The target was YbgC, an acyl-CoA thioester hydrolase from Gammaproteobacteria. The site combined an exposed β-strand edge, available for backbone pairing, with a neighbouring helix bearing aromatic, aliphatic and charged side chains.

Target sequence: MSFTLEQRVYIEDTDFGGIVYYVNYLKFMERARTEMLRSFGFSQQSLSADNVLFVVSQLESRYLQPACLDDELLVEAAIEASGAAKLLFKQSIRRKSDSELLCTAHVTVVCVSADSKKPRRLPSGLKMCVSETIELSTDRAGVKGAG

Starting minibinder, 86 residues: GKRRLEVDGSPVELELDGDELTVSRRVSVAALLAEEPDPSRLPIAAAEANAAIAEANPGVRRPESVSLDYPLGADSITSRQRFRRQ

This is the structural model for those sequences.
Amino acid sequence: MSFTLEQRVYIEDTDFGGIVYYVNYLKFMERARTEMLRSFGFSQQSLSADNVLFVVSQLESRYLQPACLDDELLVEAAIEASGAAKLLFKQSIRRKSDSELLCTAHVTVVCVSADSKKPRRLPSGLKMCVSETIELSTDRAGVKGAG
Amino acid sequence: GKRRLEVDGSPVELELDGDELTVSRRVSVAALLAEEPDPSRLPIAAAEANAAIAEANPGVRRPESVSLDYPLGADSITSRQRFRRQ
């Protein structure tokens, strides 16, 4: 149902030697979305080779509590809905040590042709995995959905 | 009230409503691609550009929220940040 990426906060992520610069939460969440798609068998490189690119068309994030240097973060990505060319992600970031909710977001990504940047349909294999993830847990053992 | 500024040739809108400051900017896609050629990174680059404007003002804190809007095929990305004014 969801994918979680563990991310430690390093000094390069902070803007005062202690607190994560807020734009970097967007980068952490982008990595979580990337790894979720990889777990379905769709790496960035393989998508690019197939002339597929995902572009964020809308994002809204809320910053509830600061993440601090050396925190271990649980960066979650879940696909809430899909359309012909769109995925709607619901994301959160929690601190592992105390489970405190630090950041929430909704992110709409659009599948485009990498060369033309025009919308295109989701690859059919990905659409199948997304449908399974919405209904069932995703199998991460390298097995794609049965087709 | 609303105020409009120009930063690096692009308009920036500041809106103060009670204690809430909203900073809005339309950031050129062509300008962003000149510095970051990977289009999948455009929303992050746009957020960074708008954050730099807000941070230049004294007393700026971490925003409460950020929104980005990039209609596909548009020449610009709209970036909006909301802060509580000190």
């Amino acid at each position: 149902m969801s994918f979680t990426l563990e991310q430690r906060v390093y000094i390069e992520d902070t803007d005062f030697g202690g607190i994560v610069y807020y734009v970097n939460y967007l980068k952490f969440m982008e990595r979580a979305r990337t790894e979720m798609l990889r777990s379905f068998g769709f790496s960035q490189q393989s998508l690019s080779a197939d002339n597929v690119l995902f572009v964020v068309s809308q994002l809204e994030s809320r910053y509830l509590q600061p993440a601090c240097l050396d925190d271990e973060l649980l960066v979650e990505a879940a696909i809430e809905a899909s359309g012909a060319a769109k995925l709607l992600f619901k994301q959160s970031i929690r601190r592992k040590s105390d489970s405190e909710l630090l950041c929430t977001a909704h992110v709409t990504v659009v599948c485009v042709s990498a060369d033309s940047k025009k919308p295109r349909r989701l690859p059919s294999g990905l659409k199948m995995c997304v449908s399974e993830t919405i209904e069932l847990s995703t199998d991460r053992a390298g097995v794609k959905g049965a087709g | 009230g609303k105020r409009r500024l120009e930063v690096d040739g692009s308009p920036v809108e500041l809106e103060l409503d009670g204690d809430e400051l909203t900073v809005s900017r339309r950031v050129s896609v062509a300008a962003l691609l000149a510095e970051e050629p990977d289009p999948s990174r455009l929303p992050i680059a746009a957020a960074e550009a708008n954050a730099a404007i807000a941070e230049a003002n004294p007393g700026v804190r971490r925003p409460e929220s950020v929104s980005l809007d990039y209609p596909l095929g548009a020449d610009s990305i709209t970036s909006r940040q909301r802060f509580r004014r000190q």

All structures were computer-generated, and the effects on binding were predicted from them rather than measured.

## Step 1: Glu48 and Arg62

Binder Glu48 was changed to Asp, and Arg62 to Pro. The glutamate had touched target Val23 and formed a salt bridge with Lys27; the arginine had no regular partner. The modelled interaction stayed about the same, and neither substitution was kept. Asp48 traded the salt bridge for a hydrogen bond to target Tyr21, while Pro62 met target Tyr22 and Tyr63, so gains may have offset losses.

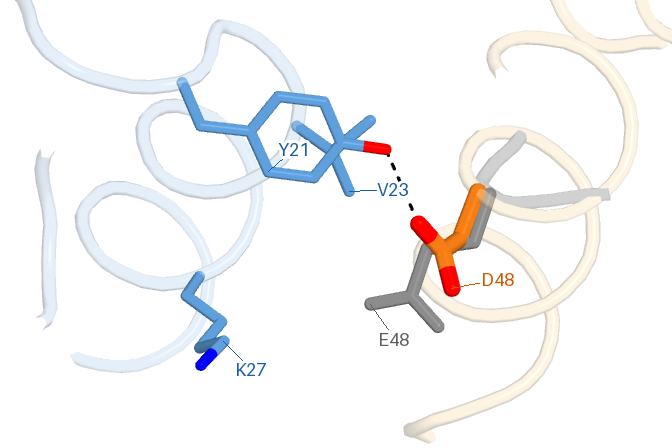
Glu48 to Asp, with the old side chain gray, the new one orange, and target Tyr21, Val23 and Lys27 blue. Dashes in these pictures mark polar contacts in a single prediction; the description keeps to bonds found in a majority of the models.

## Step 2: Ser40

Ser40, in a binder loop that grazed target Leu53 and Phe54, was changed to Arg. The modelled interaction got stronger, making this the running best. Arg40 hydrogen-bonded to target Gln44 and lay against Leu53, although binder Arg41 lost its salt bridge to target Glu30. The longer side chain probably reached surface that serine could not.

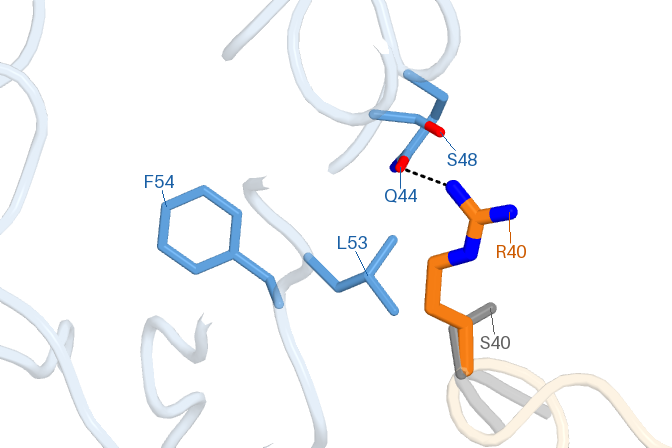
Ser40 to Arg, beside target Gln44, Leu53 and Phe54.

## Step 3: Ala34 and Pro43

Two binder helices were altered, by Ala34 to Arg and Pro43 to Asp. Only the proline had touched the target, at Val56. With no appreciable change in the modelled interaction, the pair was dropped. Arg34 found no partner, and Asp43 preserved the existing contact.

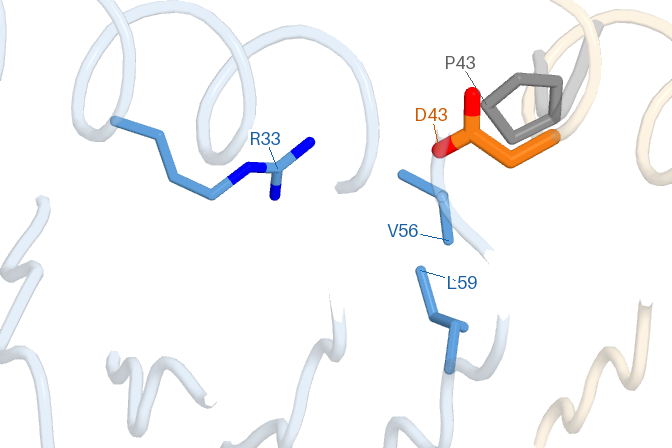
Pro43 to Asp, with target Arg33, Val56 and Leu59.

## Step 4: Val66 and Pro71

Binder Val66 was changed to Ser, and Pro71 to Asp. Val66, on the pairing strand, had rested against target Tyr22 and Tyr63, while Pro71 skimmed target Ser57. The modelled interaction held level, and the running best stood. Ser66 kept the backbone bond to target Ser61 and added a hydrogen bond to Tyr63, perhaps compensating for lost packing. Asp71 made no lasting contact.

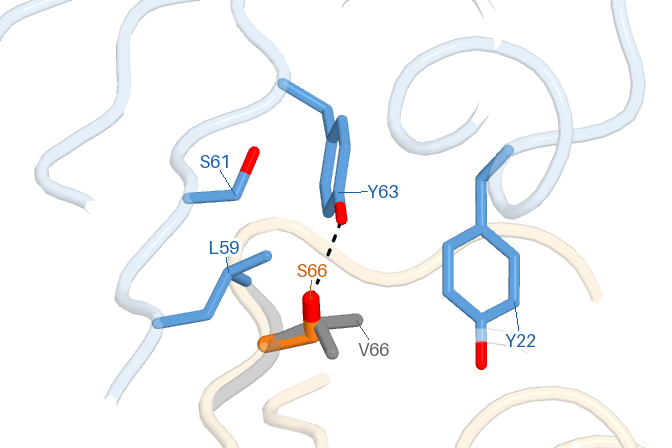
Val66 to Ser, near target Tyr22, Ser61 and Tyr63.

## Step 5: Leu68

Binder Leu68, which met target Leu59 through both packing and a backbone hydrogen bond, was changed to Arg. The modelled interaction became much weaker, and the substitution was discarded. The backbone bond survived, but the packing vanished, as did other contacts with target Tyr22, Val23 and Glu60. A charge in this nonpolar spot probably unsettled the surrounding interface.

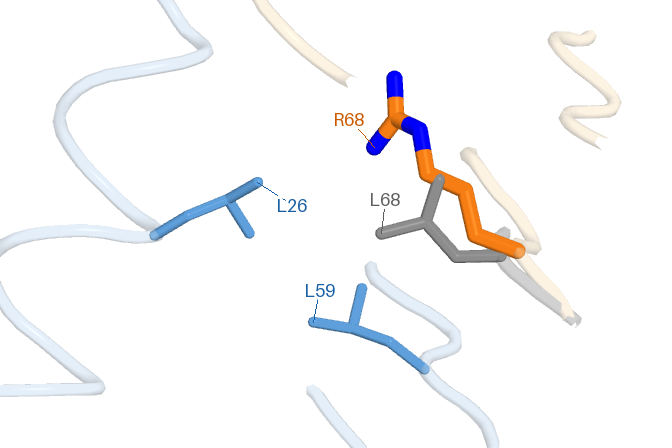
Leu68 to Arg, with target Leu26 and Leu59.

## Step 6: Thr78

Thr78, on the binder's last strand and without a target partner, was changed to Glu. This left the modelled interaction essentially unaltered and was not retained. The glutamate also stayed out of the interface.

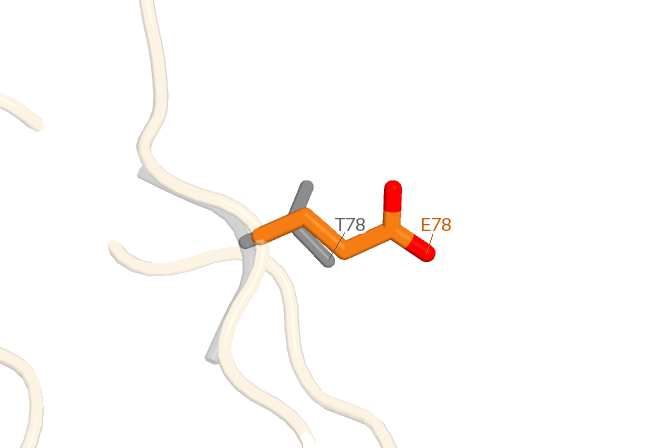
Thr78 to Glu, with no target residue close enough to draw.

## Step 7: Arg40

Binder Arg40, which engaged target Gln44 and Leu53, was changed to Lys. The modelled interaction weakened, so arginine stayed. Lysine touched both residues but lacked the hydrogen bond, and contacts with target Leu26 and Lys117 disappeared elsewhere. Positive charge alone apparently could not replace the reach and bonding geometry of the guanidinium group.

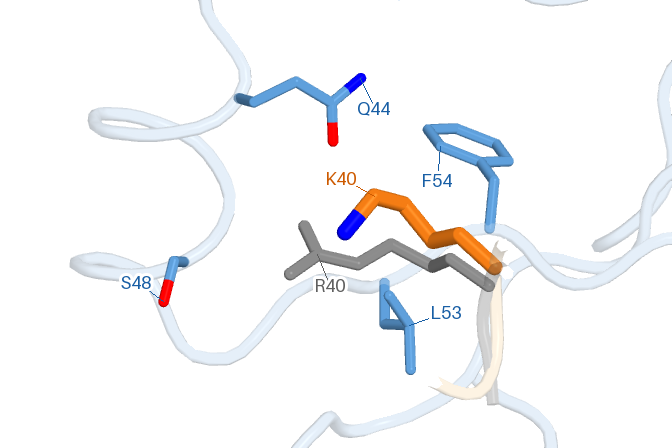
Arg40 to Lys, beside target Gln44 and Leu53.

## Step 8: Ala51 and Asp69

Binder Ala51 was changed to Ser, and Asp69 to Asn. The alanine had sat against target Tyr22, and the aspartate had brushed Ser57 and Gln58. Little changed in the strength of the modelled interaction, and neither was carried forward. Ser51 added a hydrogen bond to target Tyr21, while Asn69 remained peripheral. The new bond may only have repaid the cost of displacing water.

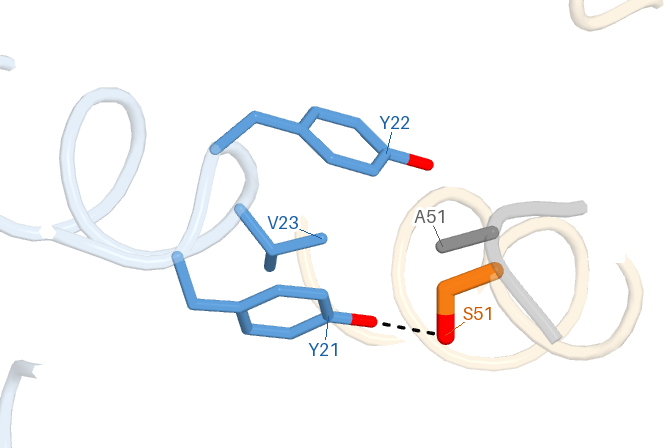
Ala51 to Ser, with target Tyr21, Tyr22 and Val23.

## Step 9: Asn50

Asn50, on the binder's second helix but without a steady contact, was changed to Met. The modelled interaction was about as strong as before, and asparagine remained. Methionine only grazed target Tyr22, probably burying too little surface to matter.

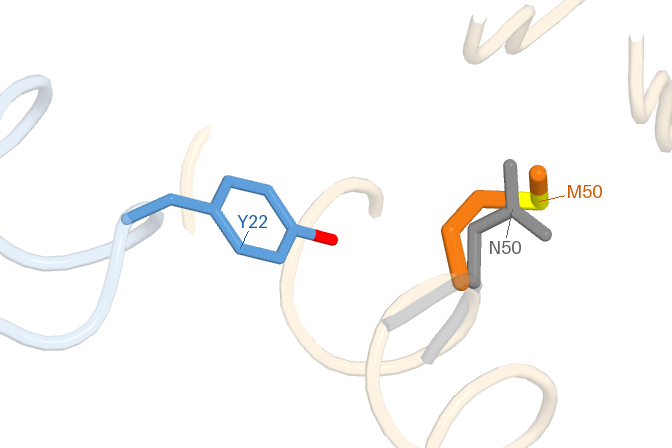
Asn50 to Met, near target Tyr22.

## Step 10: Arg40 and Arg62

Binder Arg40 was returned to Ser, and Arg62 was changed to Gln. The former had engaged target Gln44 and Leu53; the latter had skimmed Ile19, Tyr63 and Pro66. A weaker modelled interaction resulted, and the pair was rejected. Gln62 settled against target Tyr63, but Ser40 lost the hydrogen bond and most packing. Reversing step 2 was the likely cause.

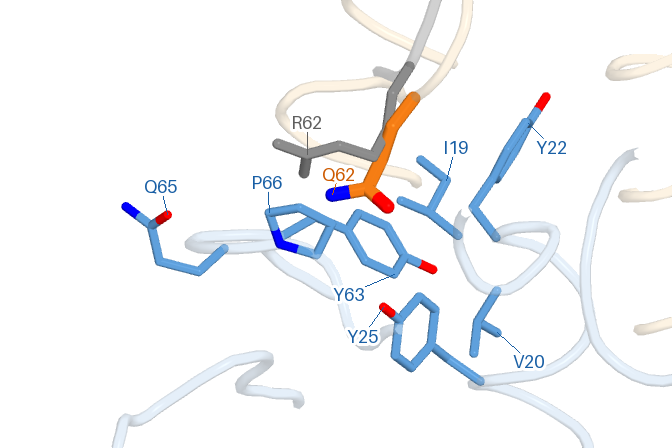
Binder Arg62 to Gln, with target Ile19, Tyr63 and Pro66.

## Step 11: Pro43 and Gln81

Binder Pro43, against target Val56, was changed to Asp, while binder Gln81, hydrogen-bonded to target Tyr22, was changed to Phe. The modelled interaction strengthened, and both entered the running best. Asp43 still touched Val56, and Phe81 lay against Tyr22, which gained a hydrogen bond from binder Glu55. Aromatic packing was a plausible explanation, given the neutral result with Asp43 in step 3, but neither substitution was tested alone.

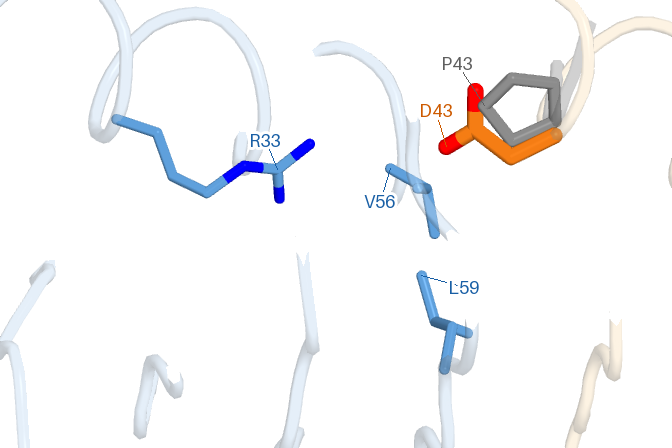
Pro43 to Asp, beside target Arg33, Val56 and Leu59.

## Step 12: Tyr70

Binder Tyr70, just past the pairing strand, was changed to Met. It had covered target Val55 and Ser57, with a backbone bond to the latter. The modelled interaction got weaker, and tyrosine was retained. Methionine kept the backbone bond but shifted from Val55 to Val56, and binder Glu55 lost its hydrogen bonds to target Tyr21 and Tyr22. The rigid ring may have helped seat the binder.

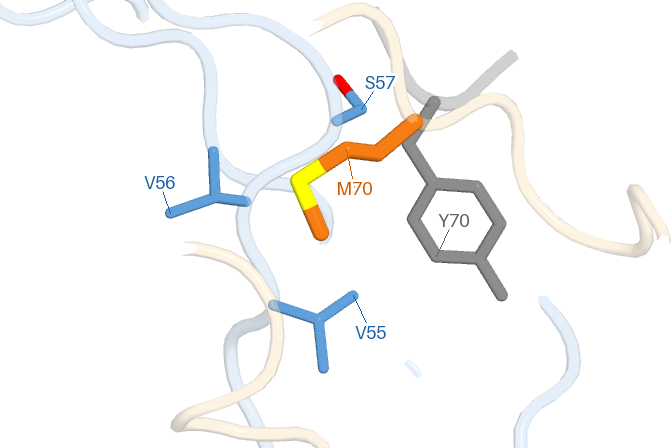
Tyr70 to Met, with target Val55, Val56 and Ser57.

## Step 13: Lys2

Lys2, on the binder's first strand and outside the interface, was changed to Arg. The modelled interaction was largely unaffected, so the running best stood. Arginine likewise found no target partner.

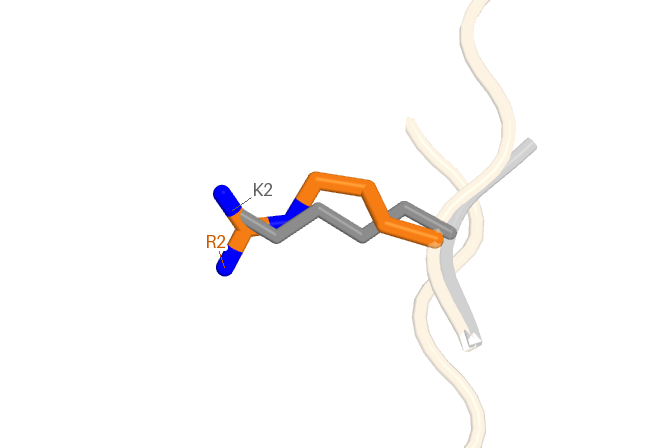
Lys2 to Arg, with no target residue within drawing distance.

## Step 14: Val66

Binder Val66, then touching target Tyr63 and backbone-paired with Ser61, was changed to Tyr. No clear gain or loss in the modelled interaction followed, and valine stayed. The ring reached target Leu26 and Leu59, but binder Ser65, Ser67 and Leu68 lost their packing, suggesting that the extra bulk merely redistributed contact.

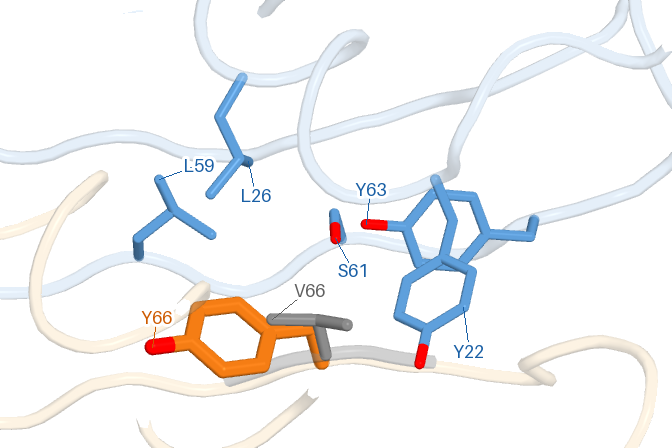
Val66 to Tyr, among target Leu26, Leu59, Ser61 and Tyr63.

## Step 15: Arg62

Binder Arg62, a loop residue then resting on target Pro66, was changed to Trp. The modelled interaction remained comparable, and the substitution was set aside. Tryptophan spread across target Ile19, Tyr22, Tyr25, Tyr63 and Pro66; the contacts did not explain why this brought no benefit.

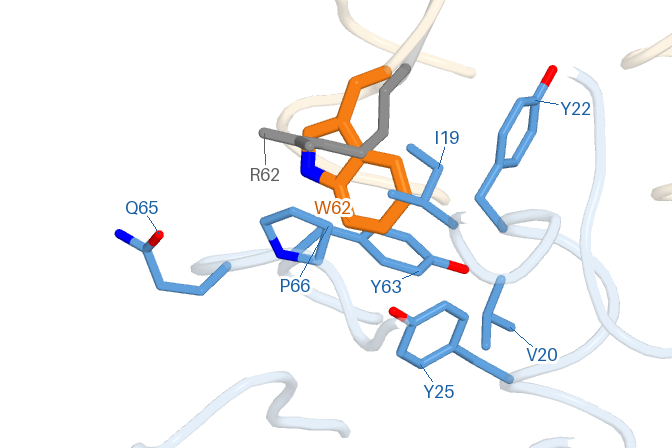
Binder Arg62 to Trp, with target Ile19, Tyr22, Tyr25, Tyr63 and Pro66.

## Step 16: Asp43 and Pro63

Binder Asp43 was changed to Thr, and Pro63 to Val. The aspartate had touched target Val56, and the proline Tyr22 and Tyr63. Together they weakened the modelled interaction and were dropped. Both new residues kept those partners, but binder Glu55 lost its bond to target Tyr22, and contacts with target Leu53 and Pro66 lapsed. Proline may have braced the loop before the pairing strand, although the two effects could not be separated.

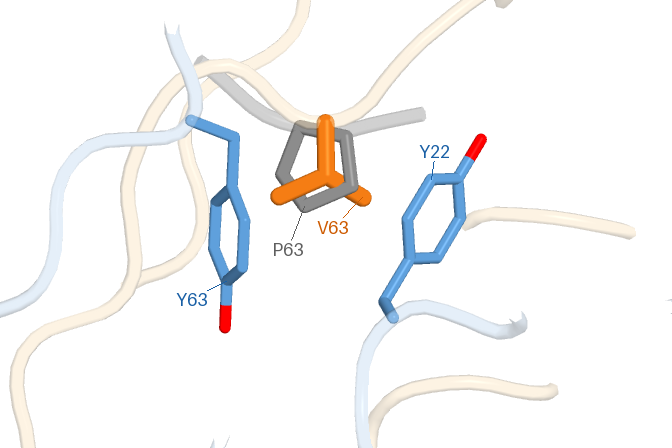
Pro63 to Val, beside target Tyr22 and Tyr63.

## The resulting design

The overall best came from step 11 and carried Ser40 to Arg, Pro43 to Asp and Gln81 to Phe. Its modelled interaction was much stronger than that of the starting design, and its interface was predicted with confidence.

Final sequence: GKRRLEVDGSPVELELDGDELTVSRRVSVAALLAEEPDPRRLDIAAAEANAAIAEANPGVRRPESVSLDYPLGADSITSRFRFRRQ

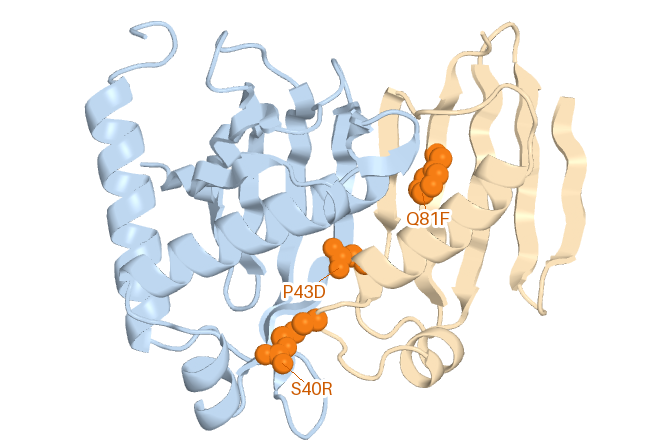
The final complex, with the target pale blue, the binder pale orange and the side chains that differ from the start as orange spheres.

The predictions favored a binder that extended the target's sheet, with the backbones of binder residues 64, 66, 68 and 70 pairing with target Tyr63, Ser61, Leu59 and Ser57. Along this edge they preferred nonpolar Leu68 and aromatic Tyr70, whereas position 66 tolerated both small and large side chains. Against the target's helix, binder Glu48 paired with Lys27, and binder Ala51, Glu55, Pro63 and Phe81 surrounded Tyr22. Phe81 was favored in combination with Asp43, and arginine was the preferred residue at binder position 40, beside target Leu53.

The predictions argued most strongly against arginine at binder position 68, and also against lysine or serine at 40, methionine at 70, and Thr43 combined with Val63. Substitutions outside the interface offered no predicted gain, and extra contacts alone did not ensure one.